# Nanobody variants against a bacterial HTH-like domain

An arginine near the C terminus marked the binding site on the target, a bacterial HTH-like domain-containing protein. It lay in a short strand beside a largely hydrophobic helical surface, offering both a backbone edge and a positive charge. All structures and binding effects described here were computed from models of the interface, and none was measured.

Target sequence: MIEEIRKAVHDAAQGNQKIAMFHFQVLKNAAALESVDPESFCREIGVPATYKTEFRKMLSLARIIRQQGARLV

Starting nanobody (VHH) sequence: ELQLVESGGGLVQAGGSLTVSCAASGFTFSDYHMGWSRQAPGKERELVAMIFRVGGKLYADTVEGRFTISRDNAKNTLYLQMNSLKPEDTAMYYCVAGPPDMLGIIYGRYSYWGQGTQVTVSG

Predicted complex (target, then binder):
Amino acid sequence: MIEEIRKAVHDAAQGNQKIAMFHFQVLKNAAALESVDPESFCREIGVPATYKTEFRKMLSLARIIRQQGARLV
Amino acid sequence: ELQLVESGGGLVQAGGSLTVSCAASGFTFSDYHMGWSRQAPGKERELVAMIFRVGGKLYADTVEGRFTISRDNAKNTLYLQMNSLKPEDTAMYYCVAGPPDMLGIIYGRYSYWGQGTQVTVSG
Repeated sequence: MIEEIRKAVHDAAQGNQKIAMFHFQVLKNAAALESVDPESFCREIGVPATYKTEFRKMLSLARIIRQQGARLV
Repeated sequence: ELQLVESGGGLVQAGGSLTVSCAASGFTFSDYHMGWSRQAPGKERELVAMIFRVGGKLYADTVEGRFTISRDNAKNTLYLQMNSLKPEDTAMYYCVAGPPDMLGIIYGRYSYWGQGTQVTVSG
């Protein structure tokens, strides 16, 4: 999971889509990432620690998506 | 100027299928999250489906497994294939475009809306 996320995020950087892919990957994997420390995750993905805020935002958004009766596929 | 023009709506029997399309112009289509919102008479607008610019898809639980969203970036066209239609799917279907910001998409704060195409499911 983490290695696959790292690859997807860094591959998207070549198309100037790094943050968009980071958002999508955290949303897609939110259930598995719910207990993961944001700083440790950013370090393992190889993104700046400032991405911690985006990580937390996407976990919160994943909860809202489920509360509103929708799901990612 | 960004324009979204829906087409393909109509009257269809319950259990039937229909494809609605959205022609987009005036922007770099591949840079936007694109989607469909619908509104039935007397009800609030609701998200139906979203396709993200990085390829992921989101569906409302009420349509998941029956509806398929897709995009053709070469034609600047968004599609919604609707199968196994029910009377409850009767609504005005709007093509919507959001900025890269994910929060606005979920709360229905899309930057751009089409005029809508009516889908009516009878029987």

Numbering is sequential along each chain and follows no antibody scheme. Binder Lys57, Tyr59 and Asp61 formed backbone hydrogen bonds with target Val73, Arg71 and Gly69, respectively, while side chains from CDR2 and CDR3 covered the helices. Each mutant was built on and compared with the incumbent, the best design up to that point.

## CDR2 and CDR3 on the hydrophobic surface

The L58S+L103V mutant was predicted to bind far less tightly than the starting design. Binder Leu58 had nestled among target Ile65, Ala70 and Leu72, where helix meets strand, and binder Leu103 had rested on target Leu61. The mutant could not be placed reliably. A small, polar serine probably left the first site unfilled, although the two mutations were not separated here.

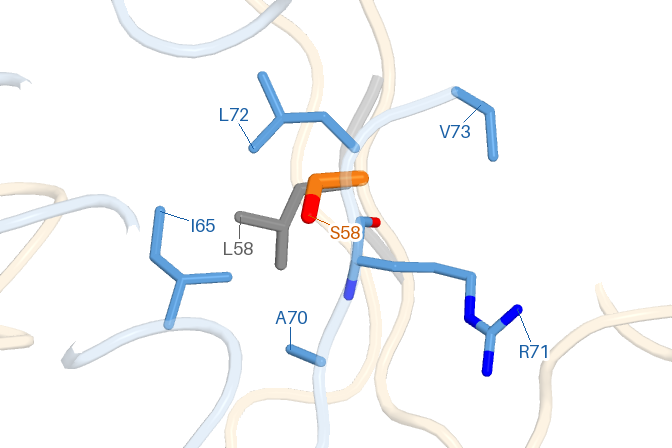
L58S laid onto the incumbent's pose near target Ile65, Ala70 and Leu72, with the old side chain gray, the new one orange and target residues blue. Only one of the repeated predictions is pictured each time, with dashes for its possible hydrogen bonds; some don't hold up in repeat predictions, and the text doesn't count them.

L58F was computed to be strongly unfavorable for binding. No dependable binding geometry emerged. Phenylalanine preserved the hydrophobicity of leucine, so the likely difficulty was fitting a rigid ring between target Ile65, Ala70 and Leu72.

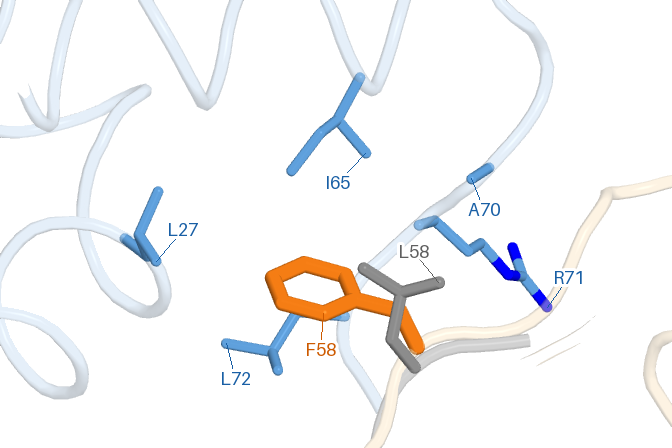
L58F with target Leu27, Ile65, Ala70 and Leu72.

According to the prediction, V54W+I106H made the binder much worse at holding the target. Binder Val54 had sat against target Ala20, Met21 and Phe24, and binder Ile106 against target Leu61 and Ile65. The mutant's position was uncertain, and the bulk of tryptophan, the polarity of histidine or both could have been responsible.

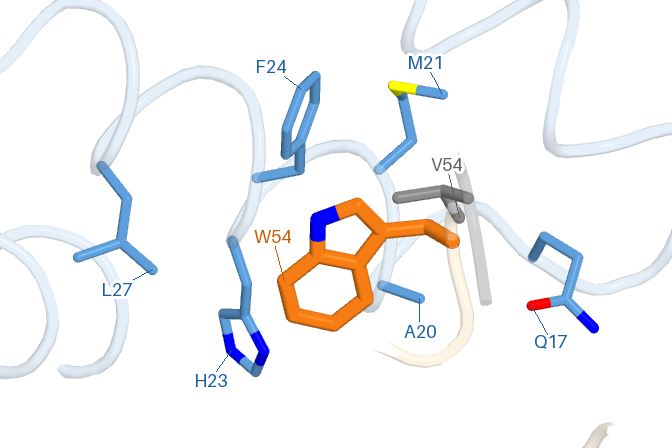
V54W with target Ala20, Met21 and Phe24.

The L58W+M102V mutant was expected to bind far more weakly than the incumbent. Binder Met102 had reached target His23 and Met58, but the new contacts could not be assigned with confidence. Crowding by tryptophan at binder position 58 would agree with the phenylalanine result, though a cost from the shorter valine was not excluded.

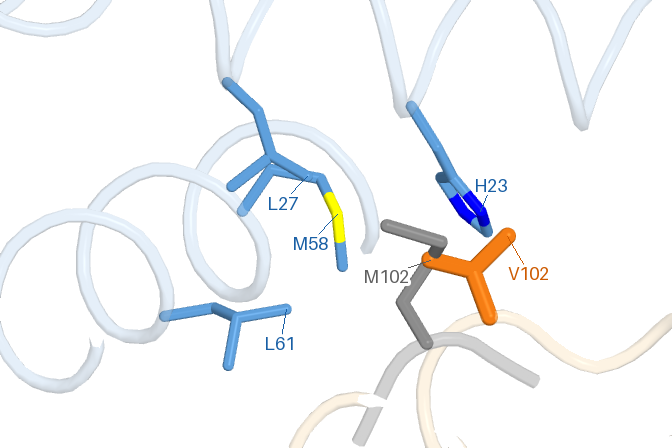
M102V laid onto the incumbent's pose, with target His23, Leu27, Met58 and Leu61.

Y107A was roughly neutral for predicted binding. Binder Tyr107 had leaned on target Ile64, whereas alanine made no consistent contact. The ring therefore appeared to add little net benefit, and the starting design remained the incumbent.

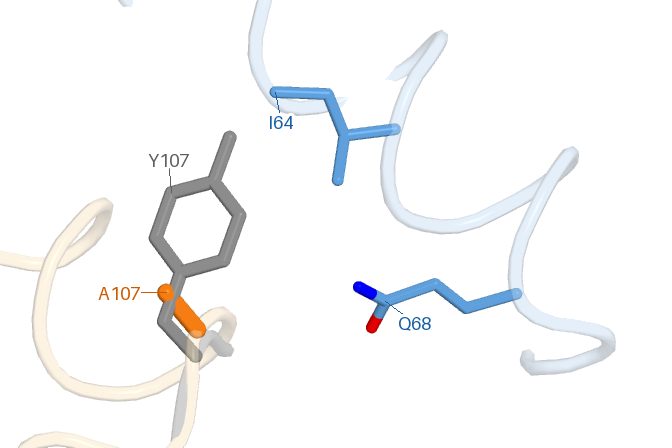
Y107A with target Ile64 and Gln68.

In the model, L58Y left the binder far less able to hold the target. The leucine's fit against target Ile65, Ala70 and Leu72 gave way to a poorly defined complex. Tyrosine thus behaved like phenylalanine, supporting the inference that this site did not accommodate a ring.

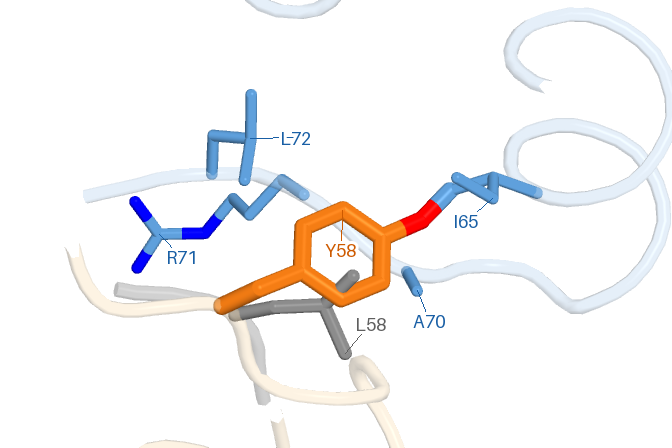
L58Y with target Ile65, Ala70, Arg71 and Leu72.

Taken alone, L103I was predicted to leave binding about as tight as in the incumbent. Isoleucine only grazed target Leu61, against which leucine had packed. This position seemed to tolerate a differently branched side chain, but the mutation was not kept.

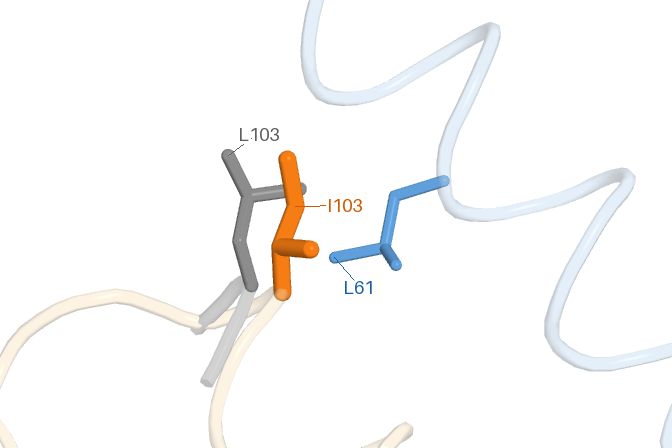
L103I with target Leu61.

F52M+Y107L was approximately neutral for computed binding and was not retained. Binder Phe52 had spanned target Phe24 and Leu72, while methionine kept only Phe24. Binder Leu107 scarcely reached target Ile64, and binder Met102 lost its contact with target Met58. The thinner packing did not explain the unchanged outcome.

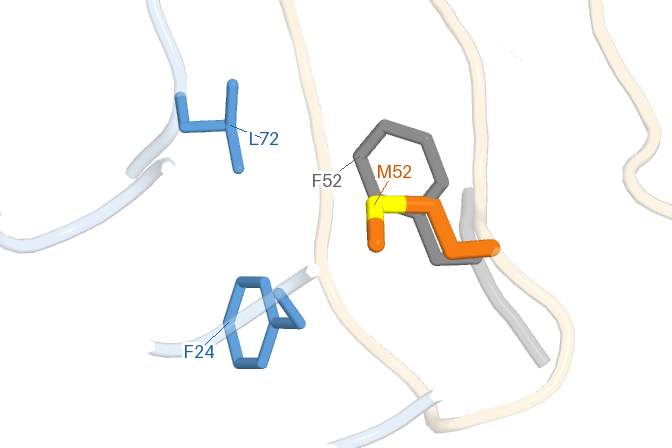
F52M with target Phe24 and Leu72.

## CDR2 along the target strand

According to the prediction, K57R made the binder no better or worse at holding the target. Both residues formed the same main-chain hydrogen bond with target Val73, an interaction unlikely to depend on which long, basic side chain was present. Lysine stayed in place.

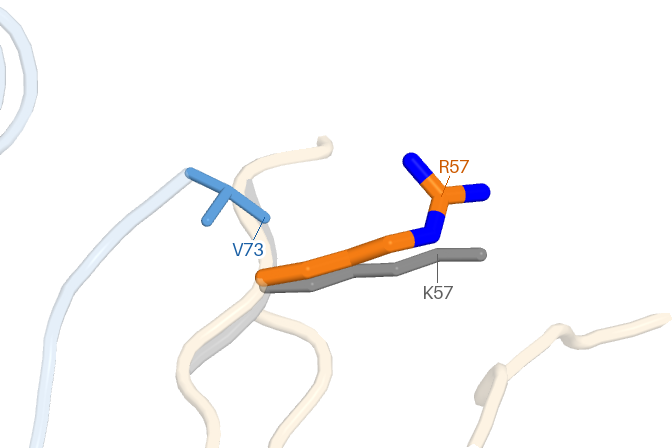
K57R with target Val73.

On its own, L58M gave a mutant expected to bind about as tightly as the incumbent. The new methionine maintained the packing against target Ile65, Ala70 and Leu72, although binder Met102 again parted from target Met58. A flexible hydrophobic chain of similar volume presumably fitted where rings did not. Leucine was retained.

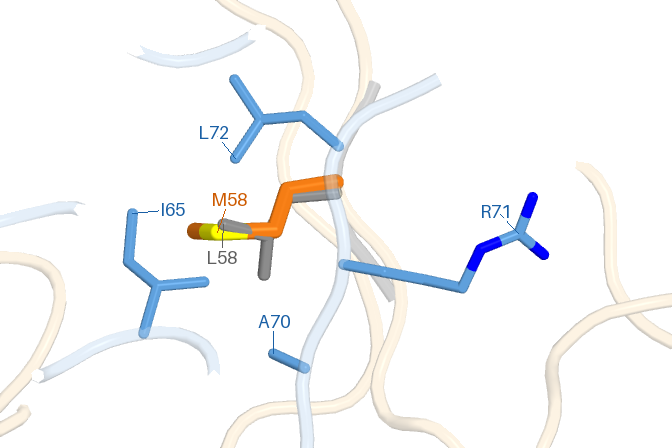
L58M with target Ile65, Ala70, Arg71 and Leu72.

## CDR3 against the helices

M102D was favorable for predicted binding, and this mutant became the incumbent. Methionine had lain against target His23 and Met58, whereas aspartate had no lasting target contact. Binder Leu103 took over both of those partners, and binder Phe52 gained target Leu27. The benefit probably came from letting neighboring hydrophobic residues settle closer, since the new charge had no evident partner on the target.

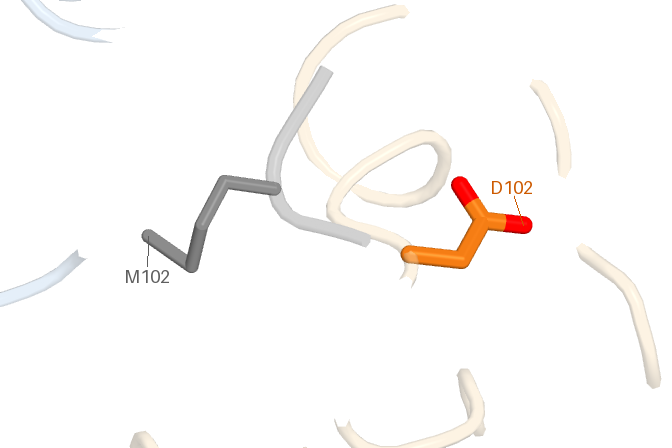
M102D with the previous binder laid onto the new pose and no target residue near enough to be drawn.

In the prediction, L103V+Y107I made the binder better at holding the target, and both mutations were carried forward with M102D. Binder Val103 kept target Met58 and Leu61 but gave up His23. Binder Tyr107, by then packed against target Leu61 and Ile64, became an isoleucine that merely brushed those residues and Gln68. Smaller side chains may have seated the loop more comfortably, but the contacts did not account for the gain, and neither mutation could be credited separately.

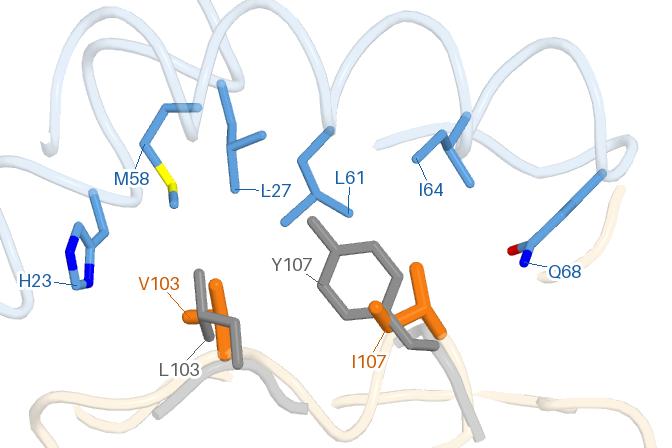
L103V+Y107I with target His23, Met58, Leu61, Ile64 and Gln68.

## The surface between helices and strand

The L58Y+I106N mutant was modelled as binding far less tightly than the incumbent. Binder Leu58 and Ile106 had both pressed on target Ile65, and their replacement left no trustworthy arrangement of the complex. Tyrosine alone had already been very costly in the starting design, so any further penalty from the polar asparagine could not be judged.

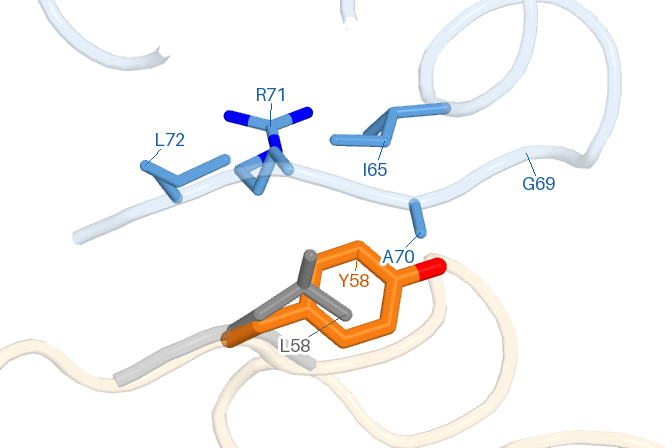
L58Y laid onto the incumbent's pose, with target Ile65, Ala70 and Leu72.

F52M+K57R was computed to be unfavorable for binding and was set aside. Binder Arg57 preserved the backbone bond to target Val73, but binder Met52 touched only target Phe24, where phenylalanine had also reached Leu27 and Leu72. Because K57R had been neutral earlier, F52M was the likelier cause. It may have been tolerated in F52M+Y107L because the Leu27 contact had not yet formed and so could not be lost.

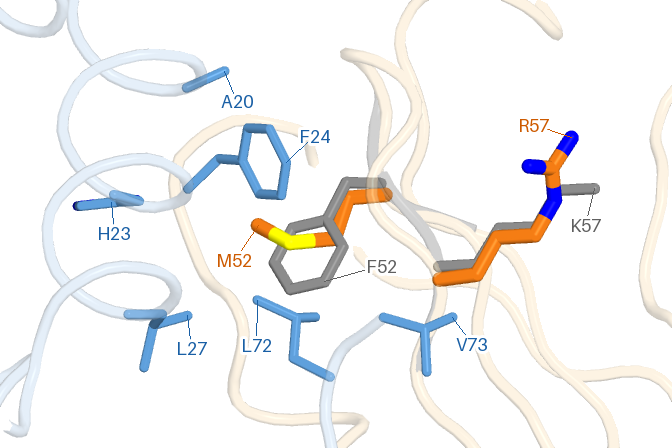
F52M+K57R with target Phe24, Leu27, Leu72 and Val73.

## The edges of the site

According to the prediction, R53V improved the binder's hold on the target, and it joined the incumbent. Binder Arg53 had hydrogen-bonded to target Gln17 and the backbone of Asn16 while lying against Gln17 and Ala20. Valine made only glancing contact with the latter pair, so the contacts offered no direct explanation. Possibly the arginine's bonds had not repaid the cost of immobilizing and desolvating a long, charged side chain.

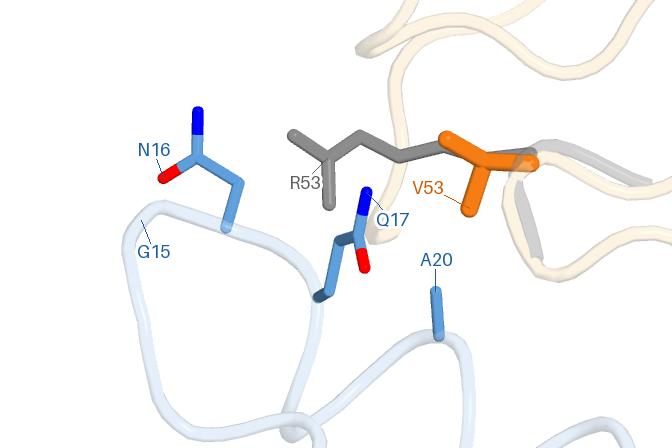
R53V with target Gly15, Asn16, Gln17 and Ala20.

Taken alone, I107T was expected to leave binding near that of the incumbent. Threonine, like isoleucine, only skimmed target Leu61 and Ile64, and so little burial would presumably carry little penalty for a hydroxyl group. Isoleucine was kept.

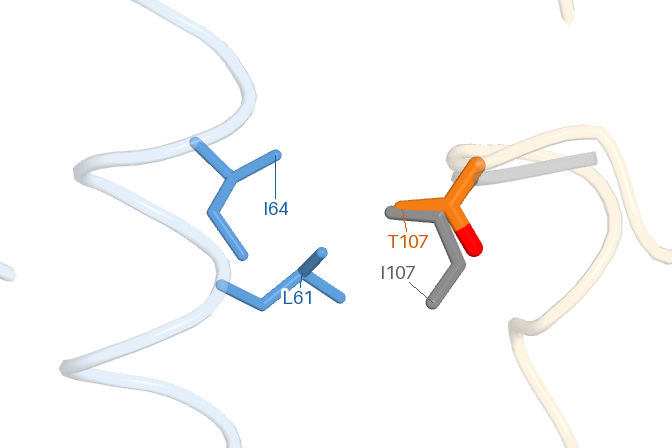
I107T with target Leu61 and Ile64.

Y59Q was about neutral for modelled binding and was not adopted. Glutamine retained both the main-chain bond to target Arg71 and the packing against target Val73, suggesting that the ring was dispensable. The salt bridge with Arg71 passed from binder Asp61 to binder Glu64.

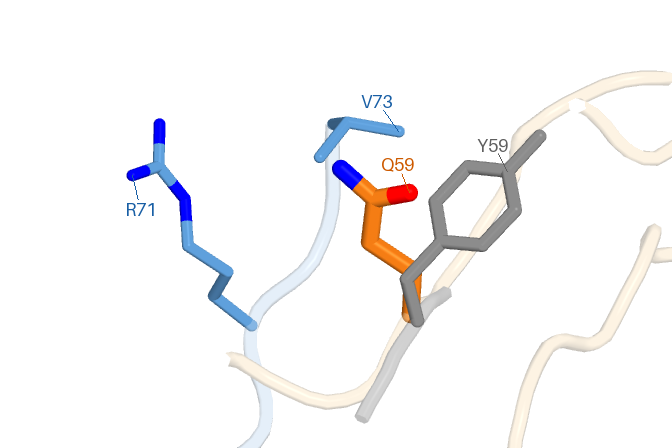
Y59Q with target Arg71 and Val73.

## The interface as a whole

The best design carried R53V+M102D+L103V+Y107I and was predicted to bind far better than the starting nanobody, with an interface modelled at moderate confidence.

Final sequence: ELQLVESGGGLVQAGGSLTVSCAASGFTFSDYHMGWSRQAPGKERELVAMIFVVGGKLYADTVEGRFTISRDNAKNTLYLQMNSLKPEDTAMYYCVAGPPDDVGIIIGRYSYWGQGTQVTVSG

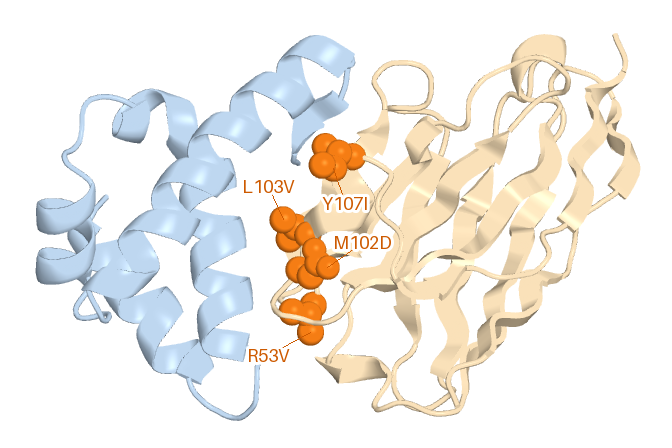
The whole final complex, with the target pale blue, the binder pale orange and the side chains that differ from the start as orange spheres.

The predictions favored a binder that paired its backbone with the target strand and covered the adjoining helices with well-fitted hydrophobic side chains. Binder positions 57, 59 and 61 supplied the backbone bonds, and the first two tolerated the replacements tested. An acidic framework residue, Asp61 in the best design, met the charge of target Arg71.

Binder position 58 called for leucine or methionine against target Ile65, Ala70 and Leu72. Phenylalanine appeared preferable at binder position 52, where it finally covered target Phe24 and Leu27, and an aliphatic residue at 103 suited target Met58 and Leu61. Binder Val54 and Ile106 completed the main hydrophobic surface, although neither was varied alone. In the best design, Ile106 also made a backbone hydrogen bond to target Gln68, and binder Pro100 rested on target Asn16.

At the margins, the predictions favored valine over arginine at binder position 53 and aspartate over methionine at 102, despite the direct contacts given up, while 107 accepted varied side chains. The clearest thing to avoid was an aromatic ring at 58. Serine at 58, tryptophan at 54 and polar residues at 106 were also suspect, on the weaker evidence of double mutants.